# Shaping a nanobody against a DUF4783 domain

The target is a DUF4783 domain-containing protein from Bacteroidota, and the sequence may be just one domain of it. The site lies mostly on beta strands and mixes aromatic, aliphatic and charged side chains.

Target: MLKKKLWVVLLSVMSISLSAQSFEKALEQVKVGFVGGNYAVISDLFSESVDLTVLKTDGIYSKAQAKGVLKSFFENEKPKSFQLKHQGSSKDGTVYAIGLYESVRKSYRVYALFKSKDGIYTVVQLQIEEDL

Starting nanobody: QVQLVESGGGLAKPGGSLRLSCVATGTISEINIMGWYRQAPGKDRELVAEITSDGNIDYADSVKGRFTISRDDAKNAVYLQMSDLKSEDTAVYYCNIDLISISPGRLRPSIYWGQGTRVTVSS

In silico complex, binder last:
Amino acid sequence: MLKKKLWVVLLSVMSISLSAQSFEKALEQVKVGFVGGNYAVISDLFSESVDLTVLKTDGIYSKAQAKGVLKSFFENEKPKSFQLKHQGSSKDGTVYAIGLYESVRKSYRVYALFKSKDGIYTVVQLQIEEDL
Amino acid sequence: QVQLVESGGGLAKPGGSLRLSCVATGTISEINIMGWYRQAPGKDRELVAEITSDGNIDYADSVKGRFTISRDDAKNAVYLQMSDLKSEDTAVYYCNIDLISISPGRLRPSIYWGQGTRVTVSS
Repeated sequence: MLKKKLWVVLLSVMSISLSAQSFEKALEQVKVGFVGGNYAVISDLFSESVDLTVLKTDGIYSKAQAKGVLKSFFENEKPKSFQLKHQGSSKDGTVYAIGLYESVRKSYRVYALFKSKDGIYTVVQLQIEEDL
Repeated sequence: QVQLVESGGGLAKPGGSLRLSCVATGTISEINIMGWYRQAPGKDRELVAEITSDGNIDYADSVKGRFTISRDDAKNAVYLQMSDLKSEDTAVYYCNIDLISISPGRLRPSIYWGQGTRVTVSS
């Protein structure tokens, strides 16, 4: 009886953790990705088509192509730190985040636009530009 | 197009006060982040203080308790009240804004910097 109730509680907690991709969890995944220079962690959040601006690279890319662009960026711009500056929602209900990425070479301003579909948040736009 | 006009810099003695002002002009809908950075001779530009449209404030550790940032959204202005000035506060101070324009499906950020106002603290 006790083990059965413990299993039900454990399954409920695991189900909540596995099924929920709140904005806070999606944002944390972006933060962890930038902190570690982990392009795969960030690209897992991409929609199938993403509006990507990374320095001079600007356009609409597939998830796989955008992952490659991020890989090249982190290879040239090794991570030093990442700090969330601001997050908010627009009047049309989209959600965004602004961060500061410090590489060992330069400072970058990072912008991410998120959309929710069926309770899952994806990054539909990512922009990385030099901060001065 | 947006332009930033900084004022209030100058010469101060240790323990003195200055008030920096920065006014953004042009076509502006909403400014998400406003702030002050500084650059001392031979050093990298560093954050001094920033304030978000939600009223969240962040200060560099070196200025906490001495400097106060505020914003006036009606005037598109940001202010830095500097008190108990020290020689290490000597720098060029830059106003910065981060303005986001959102259209359907697209976020367009714009970052603007002032030309800087010099603050010199010397006895």

Numbering runs sequentially along each chain, not by an antibody scheme. Every structure and binding effect here, however plausible, is computed rather than measured. Each design modifies the current lead, initially the starting nanobody, and replacements are always in the binder.

## Design 1

We begin with Ile57 to Pro in CDR2, plus Ser103 to Thr and Ile111 to His in CDR3. Only Ile111 has a steady contact, against target Arg109. Where does this design land relative to the start?

Result: Above it in predicted binding, so it becomes the current lead. His111 keeps the packing and adds hydrogen bonds to target Tyr111, Glu129 and Asp131, while Pro57 and Thr103 make no steady contact. Histidine plausibly suits this polar patch, though its effect is not isolated.

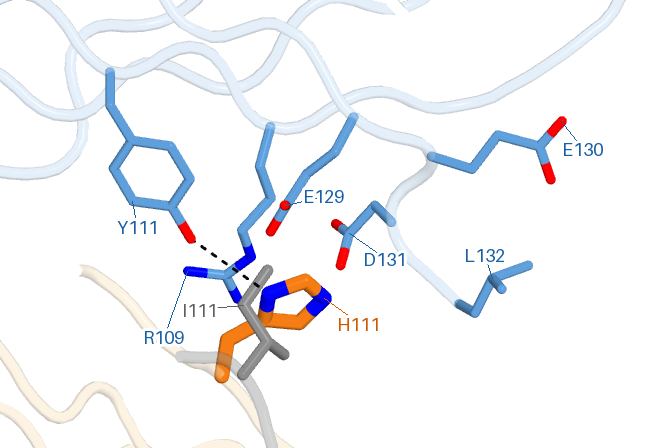
Ile111 to His near target Arg109, Tyr111, Glu129 and Asp131, with the old side chain gray, the new one orange and target residues blue. Here and below, any dashes link polar atoms that lie close in one sampled model; the discussion ignores those that don't recur across predictions.

## Design 2

Next come Glu50 to Arg in CDR2, with Asp98 to Ser and Leu107 to Lys in CDR3. Both acids pair with target Lys85, and Asp98 also with target Arg109. Leu107 rests on target Tyr96, Tyr111 and Leu113. How is the predicted favourability of binding affected?

Result: It drops sharply, and no reliable pose emerges. Positive charges facing a lysine and a hydrophobic patch are likely liabilities.

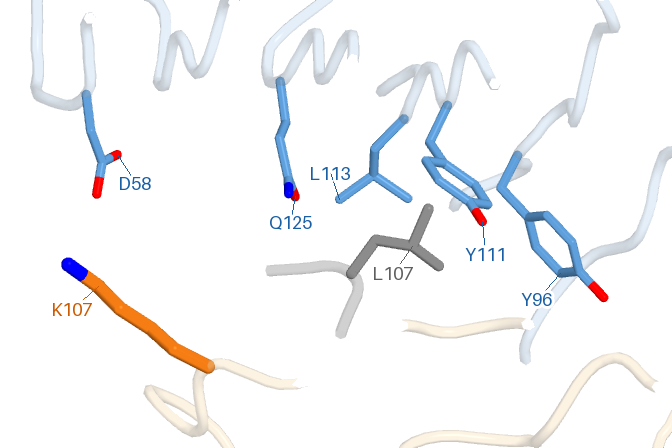
Leu107 to Lys, overlaid on the earlier pose, near target Tyr96, Tyr111 and Leu113.

## Design 3

Take Thr103 to Arg, Ser110 to Gly and His111 to Phe, all in CDR3. Thr103 has no steady partner, Ser110 grazes target Tyr111, and His111 hydrogen-bonds to target Tyr111, Glu129 and Asp131. Is a colleague right to expect weaker binding?

Result: Yes, predicted binding is far weaker, with no dependable placement. Phenylalanine cannot make histidine's side-chain hydrogen bonds, which may be part of the reason.

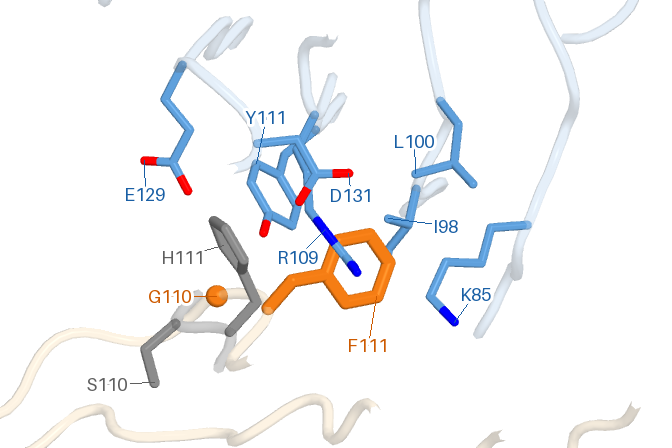
His111 to Phe and Ser110 to Gly, overlaid on the earlier pose, near target Arg109, Tyr111 and Glu129.

## Design 4

Now try Glu50 to Val and Thr52 to Val in CDR2, with Gly105 to Ser in CDR3. Glu50 pairs with target Lys85. Thr52 brushes target His86, and Gly105 brushes target Leu113 and Gln125. Where does this land against the current lead?

Result: Far below it in the prediction, without a settled pose. Valine cannot form the salt bridge, and serine may restrict the loop's backbone.

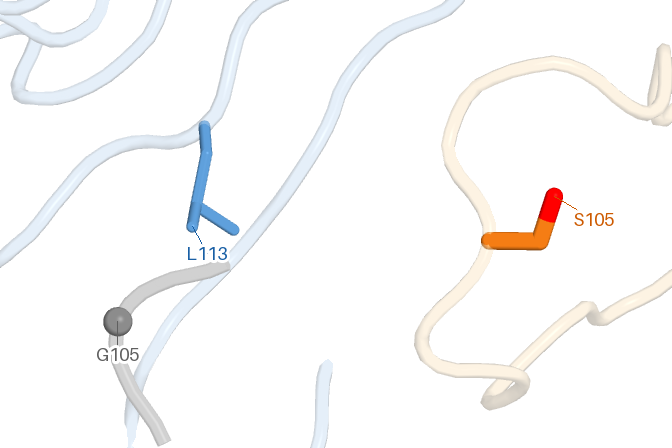
Gly105 to Ser, overlaid on the earlier pose, beside target Leu113.

## Design 5

Consider Leu107 to Pro, Pro109 to Glu and Ser110 to Gly. Leu107 covers the hydrophobic patch, and its backbone hydrogen-bonds to target Gln125. Pro109 lies against target Tyr111 and Gln127, while Ser110 makes only glancing contact. What happens to the computed favourability of binding?

Result: It goes down, and the pose shifts. Pro107 keeps the backbone bond but loses the packing. Glu109 pairs with target Arg109 yet sits near the like-charged target Glu129, and binder Glu50 loses its salt bridge. These costs probably outweigh the gains.

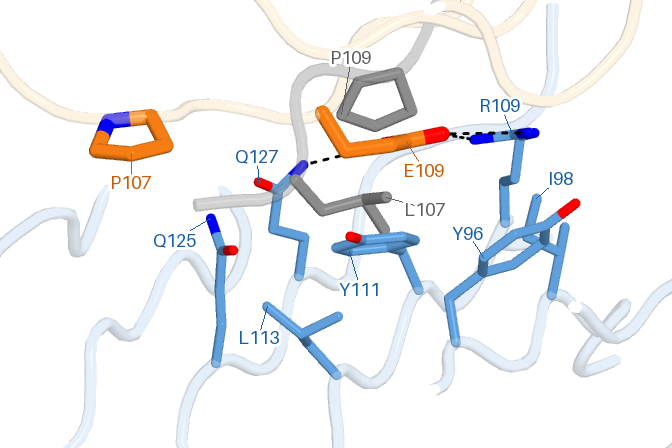
Pro109 to Glu and Leu107 to Pro near target Tyr96, Arg109, Tyr111 and Gln127.

## Design 6

Here is Leu107 to Ile alone, at the residue touching target Tyr96, Tyr111, Leu113 and Gln125. Would you agree with a colleague who expects poorer binding?

Result: No, predicted binding is comparable, and the current lead stays. Ile107 keeps all those partners except target Tyr111, which binder Ile100 now covers. An aliphatic side chain of equal size seems to serve.

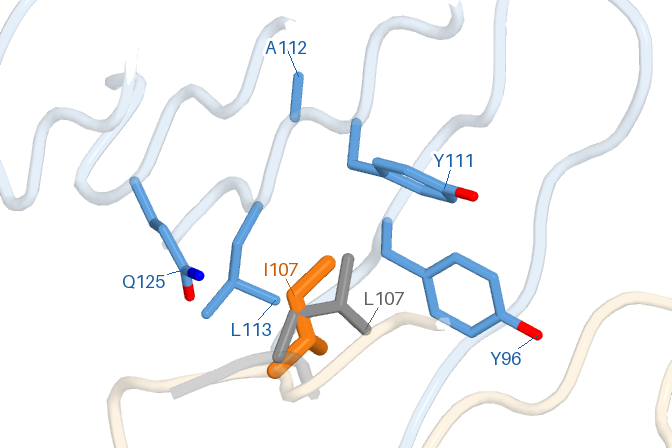
Leu107 to Ile among target Tyr96, Tyr111, Leu113 and Gln125.

## Design 7

Asp98 to Leu changes a CDR3 residue that forms salt bridges with target Lys85 and Arg109. Where does this design land?

Result: Far above the current lead in predicted binding, and it takes over. Leu98 packs against target Arg109 and Tyr111. The pose shifts, binder Glu50 pairs with target Arg109, and framework Tyr37 hydrogen-bonds to target Asp131.

Burying a carboxylate costs it favourable contacts with water. Leucine probably avoids that penalty while covering nonpolar surface, leaving Glu50 to answer the arginine's charge.

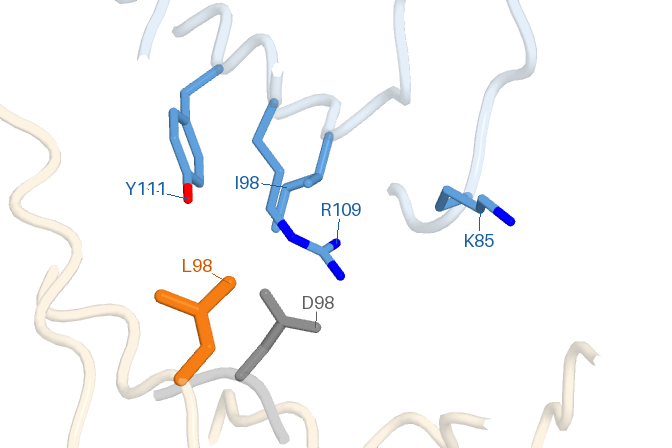
Asp98 to Leu among target Lys85, Ile98, Arg109 and Tyr111.

## Design 8

We combine Ile31 to Phe in CDR1 with Arg106 to Leu in CDR3. Ile31 rests on target Tyr96, and Arg106 pairs with target Asp51. How does predicted favourability respond?

Result: It falls steeply, and the pose is uncertain. Leucine gives up the charge pairing and phenylalanine may crowd the tyrosine, but we cannot separate the two.

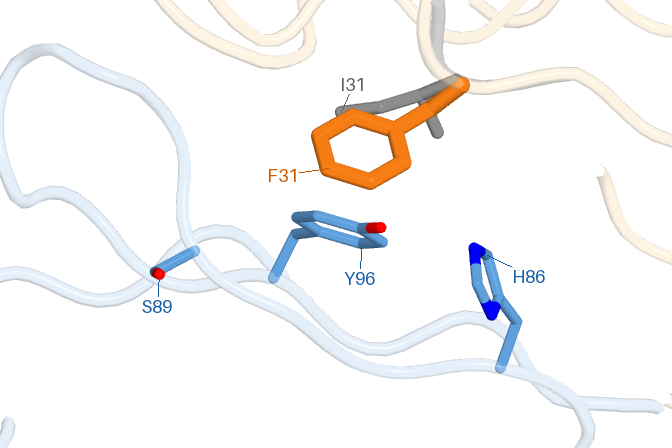
Ile31 to Phe, overlaid on the earlier pose, near target His86, Ser89 and Tyr96.

## Design 9

Now take Ile33 to Val in CDR1 and Leu107 to Phe. Ile33 grazes target Arg109, while Leu107 packs on target Tyr96 and Tyr111 and bonds to target Gln125. A colleague expects weaker binding; do you?

Result: The prediction agrees, by a wide margin. The pose moves, Val33 only brushes target Ile98, and Phe107 merely skims target Asp51 and Gln125. The rigid ring may not fit where leucine does.

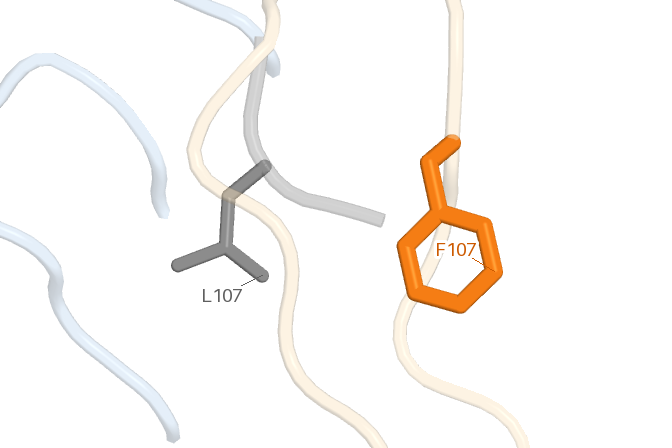
Leu107 to Phe, with the old binder overlaid on the new pose and no target residue close enough to draw.

## Design 10

This design has Glu50 to Tyr and Leu98 to Val. Both old residues meet target Arg109, Glu50 by charge and Leu98 by packing that extends to target Tyr111. Where does it stand against the current lead?

Result: Far below, as modelled. Tyr50 leans on target Lys85 without a salt bridge, and Val98 scarcely reaches leucine's partners. The arginine loses both kinds of contact, a likely cause.

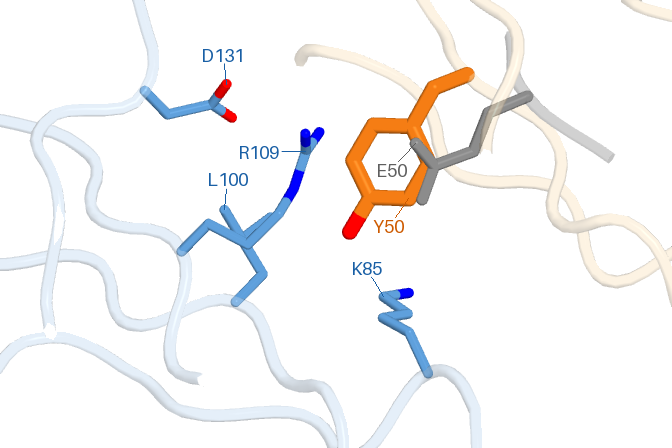
Glu50 to Tyr near target Lys85, Arg109 and Asp131.

## Design 11

Asp54 to Ser alters a CDR2 residue that lightly touches target His86. Does computed binding become more or less favourable?

Result: It is essentially unaffected, and the current lead stays. Ser54 makes the same faint contact, so the charge here seems dispensable.

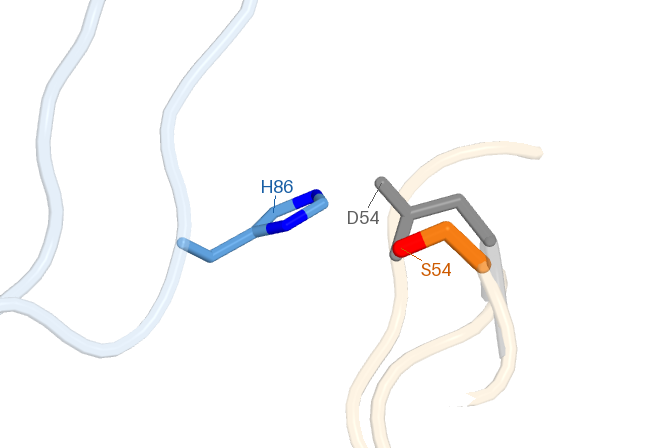
Asp54 to Ser beside target His86.

## Design 12

Try Glu50 to Asp and Asp58 to Asn in CDR2, with Ile100 to Phe in CDR3. These binder acids pair with target Arg109 and Lys85 respectively, and Ile100 sits against target Ile98 and Tyr111. Is our colleague's forecast of poorer binding borne out?

Result: Yes, predicted binding is much poorer, and no pose is trustworthy. Shortening one acid, neutralising another and adding bulk could each contribute.

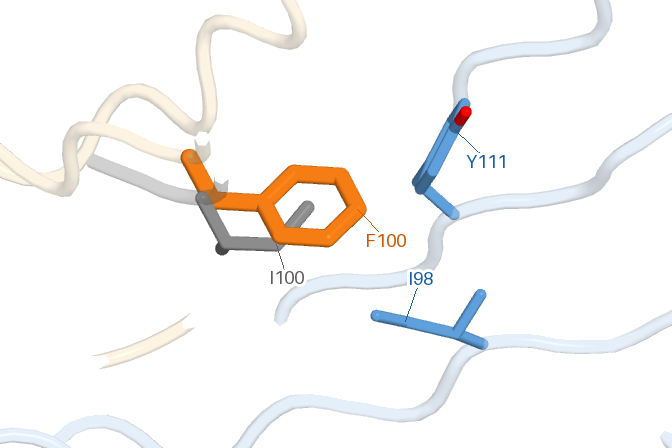
Ile100 to Phe, overlaid on the earlier pose, near target Ile98 and Tyr111.

## Design 13

Next are Glu30 to Asp and Met34 to Lys in CDR1, with Ser110 to Thr in CDR3. None of the old residues holds a steady target contact. Where does this land?

Result: On par in the prediction, so the replacements are not kept. Asp30 just grazes target Lys91 and the others remain unengaged, which probably explains the tolerance.

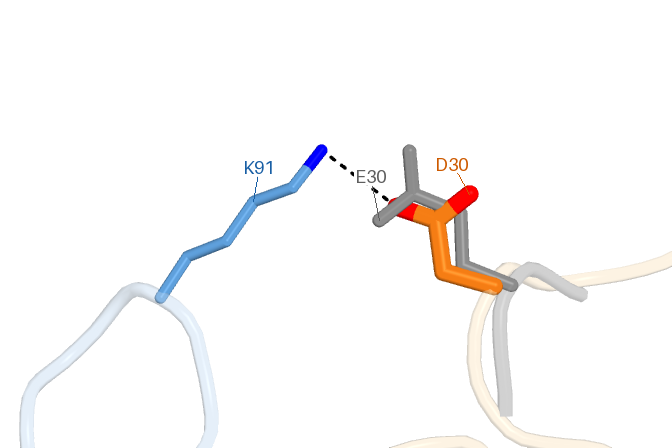
Glu30 to Asp beside target Lys91.

## Design 14

Arg106 to Lys changes the partner in the salt bridge with target Asp51. What happens to predicted favourability?

Result: It hardly moves, and arginine stays. Lys106 keeps the bridge and also packs against that aspartate, suggesting that either positive side chain will do.

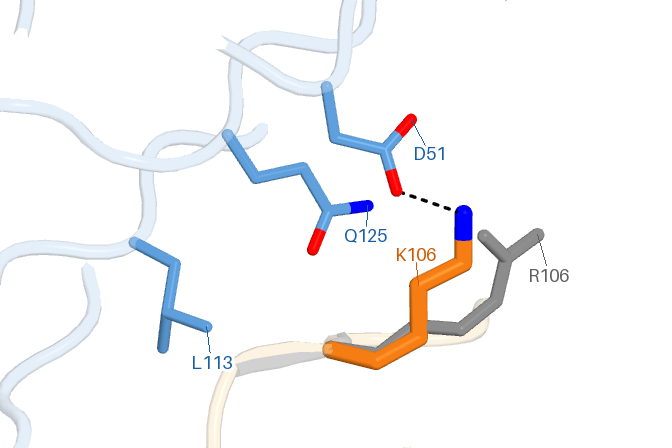
Arg106 to Lys near target Asp51, Leu113 and Gln125.

## Design 15

Consider Leu107 to Val with Pro109 to His. Both old residues pack on target Tyr111, with Leu107 also on target Tyr96 and Pro109 on target Gln127. Should we share a colleague's expectation of weaker binding?

Result: Yes, computed binding is far weaker, with no convincing placement. Valine may be too short, and losing proline may loosen the loop.

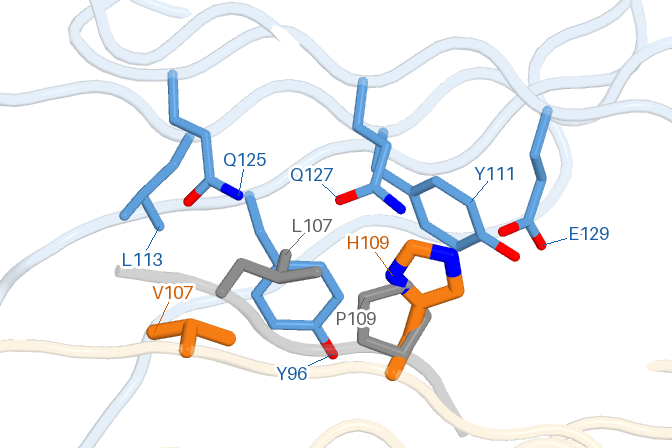
Leu107 to Val and Pro109 to His, overlaid on the earlier pose, near target Tyr96, Tyr111 and Gln127.

## Design 16

Take Ile100 to Val and Pro104 to Gly in CDR3. Ile100 packs on target Ile98 and Tyr111, and Pro104 brushes target Asp92. Where does this design fall relative to the current lead?

Result: Above it in predicted binding, and both replacements carry forward. Val100 touches its partners only lightly, and Gly104 has no steady contact. Elsewhere, binder Ile102 gains packing on target Leu113, and binder His111 hydrogen-bonds to target Tyr111. The loop may settle better, though the replaced residues' own contacts do not explain the gain.

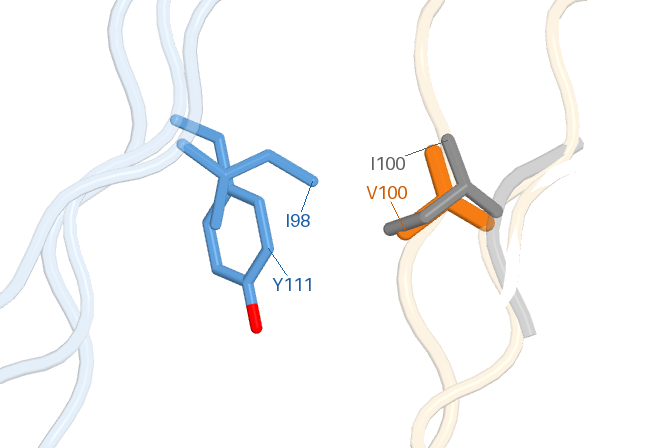
Ile100 to Val beside target Ile98 and Tyr111.

## Design 17

Leu107 to Ala shortens a residue that now packs on target Tyr111 and bonds through its backbone to target Gln125. How is computed favourability affected?

Result: It drops greatly. Ala107 keeps the backbone bond but loses the packing, and binder Ile102 loses contact with target Leu113. Leucine's bulk probably both covers the patch and supports the loop.

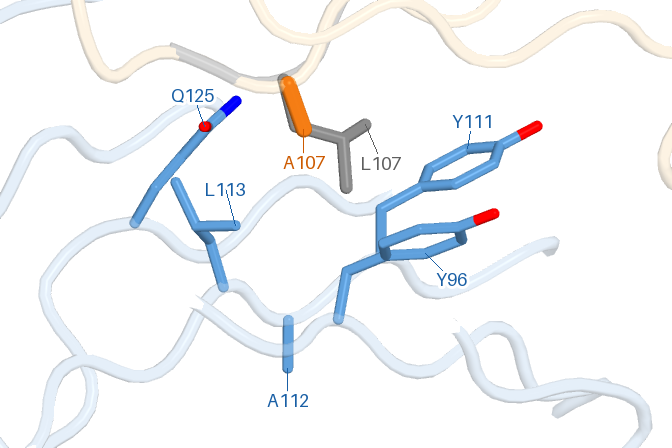
Leu107 to Ala near target Tyr96, Tyr111, Leu113 and Gln125.

## What this target wants

The best is Design 16, which has a confidently modelled interface and is predicted to bind far better than the start. It carries Ile57 to Pro, Asp98 to Leu, Ile100 to Val, Ser103 to Thr, Pro104 to Gly and Ile111 to His.

Final nanobody: QVQLVESGGGLAKPGGSLRLSCVATGTISEINIMGWYRQAPGKDRELVAEITSDGNPDYADSVKGRFTISRDDAKNAVYLQMSDLKSEDTAVYYCNILLVSITGGRLRPSHYWGQGTRVTVSS

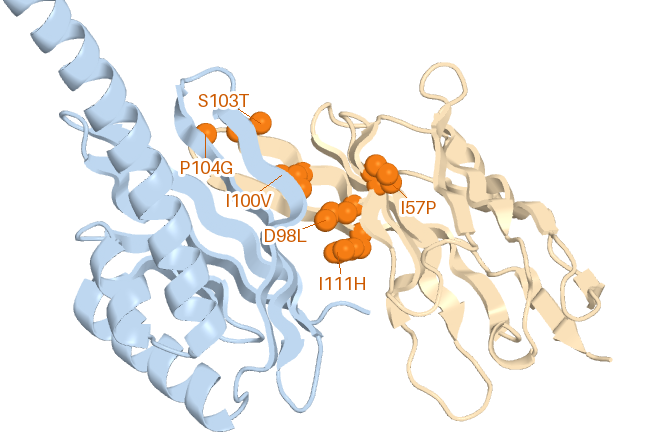
The whole final complex, target pale blue and binder pale orange, with side chains that differ from the start as orange spheres.

The predictions favour an aliphatic centre in CDR3. The clearest evidence is for binder Leu98 against target Arg109 and Tyr111, and for leucine at binder position 107, where isoleucine also serves in an earlier lead. Binder Ile31, Ile102 and Pro109 extend the packing across target Tyr96, Leu113 and Tyr111.

Around that centre, they favour matched polar partners. Binder Glu50 and Asp58 answer target Lys85, with Glu50 also reaching target Arg109. Arginine or lysine at binder position 106 meets target Asp51, and binder His111 hydrogen-bonds to target Tyr111 and Glu129. Framework Tyr37 and Trp113 hold the target's Asp131 and Leu132 region.

The predictions argue against aspartate at binder position 98 and alanine at 107. Designs that replace binder Glu50 or Pro109, or put phenylalanine at binder positions 31, 100, 107 or 111, also fare poorly, though always with other replacements alongside.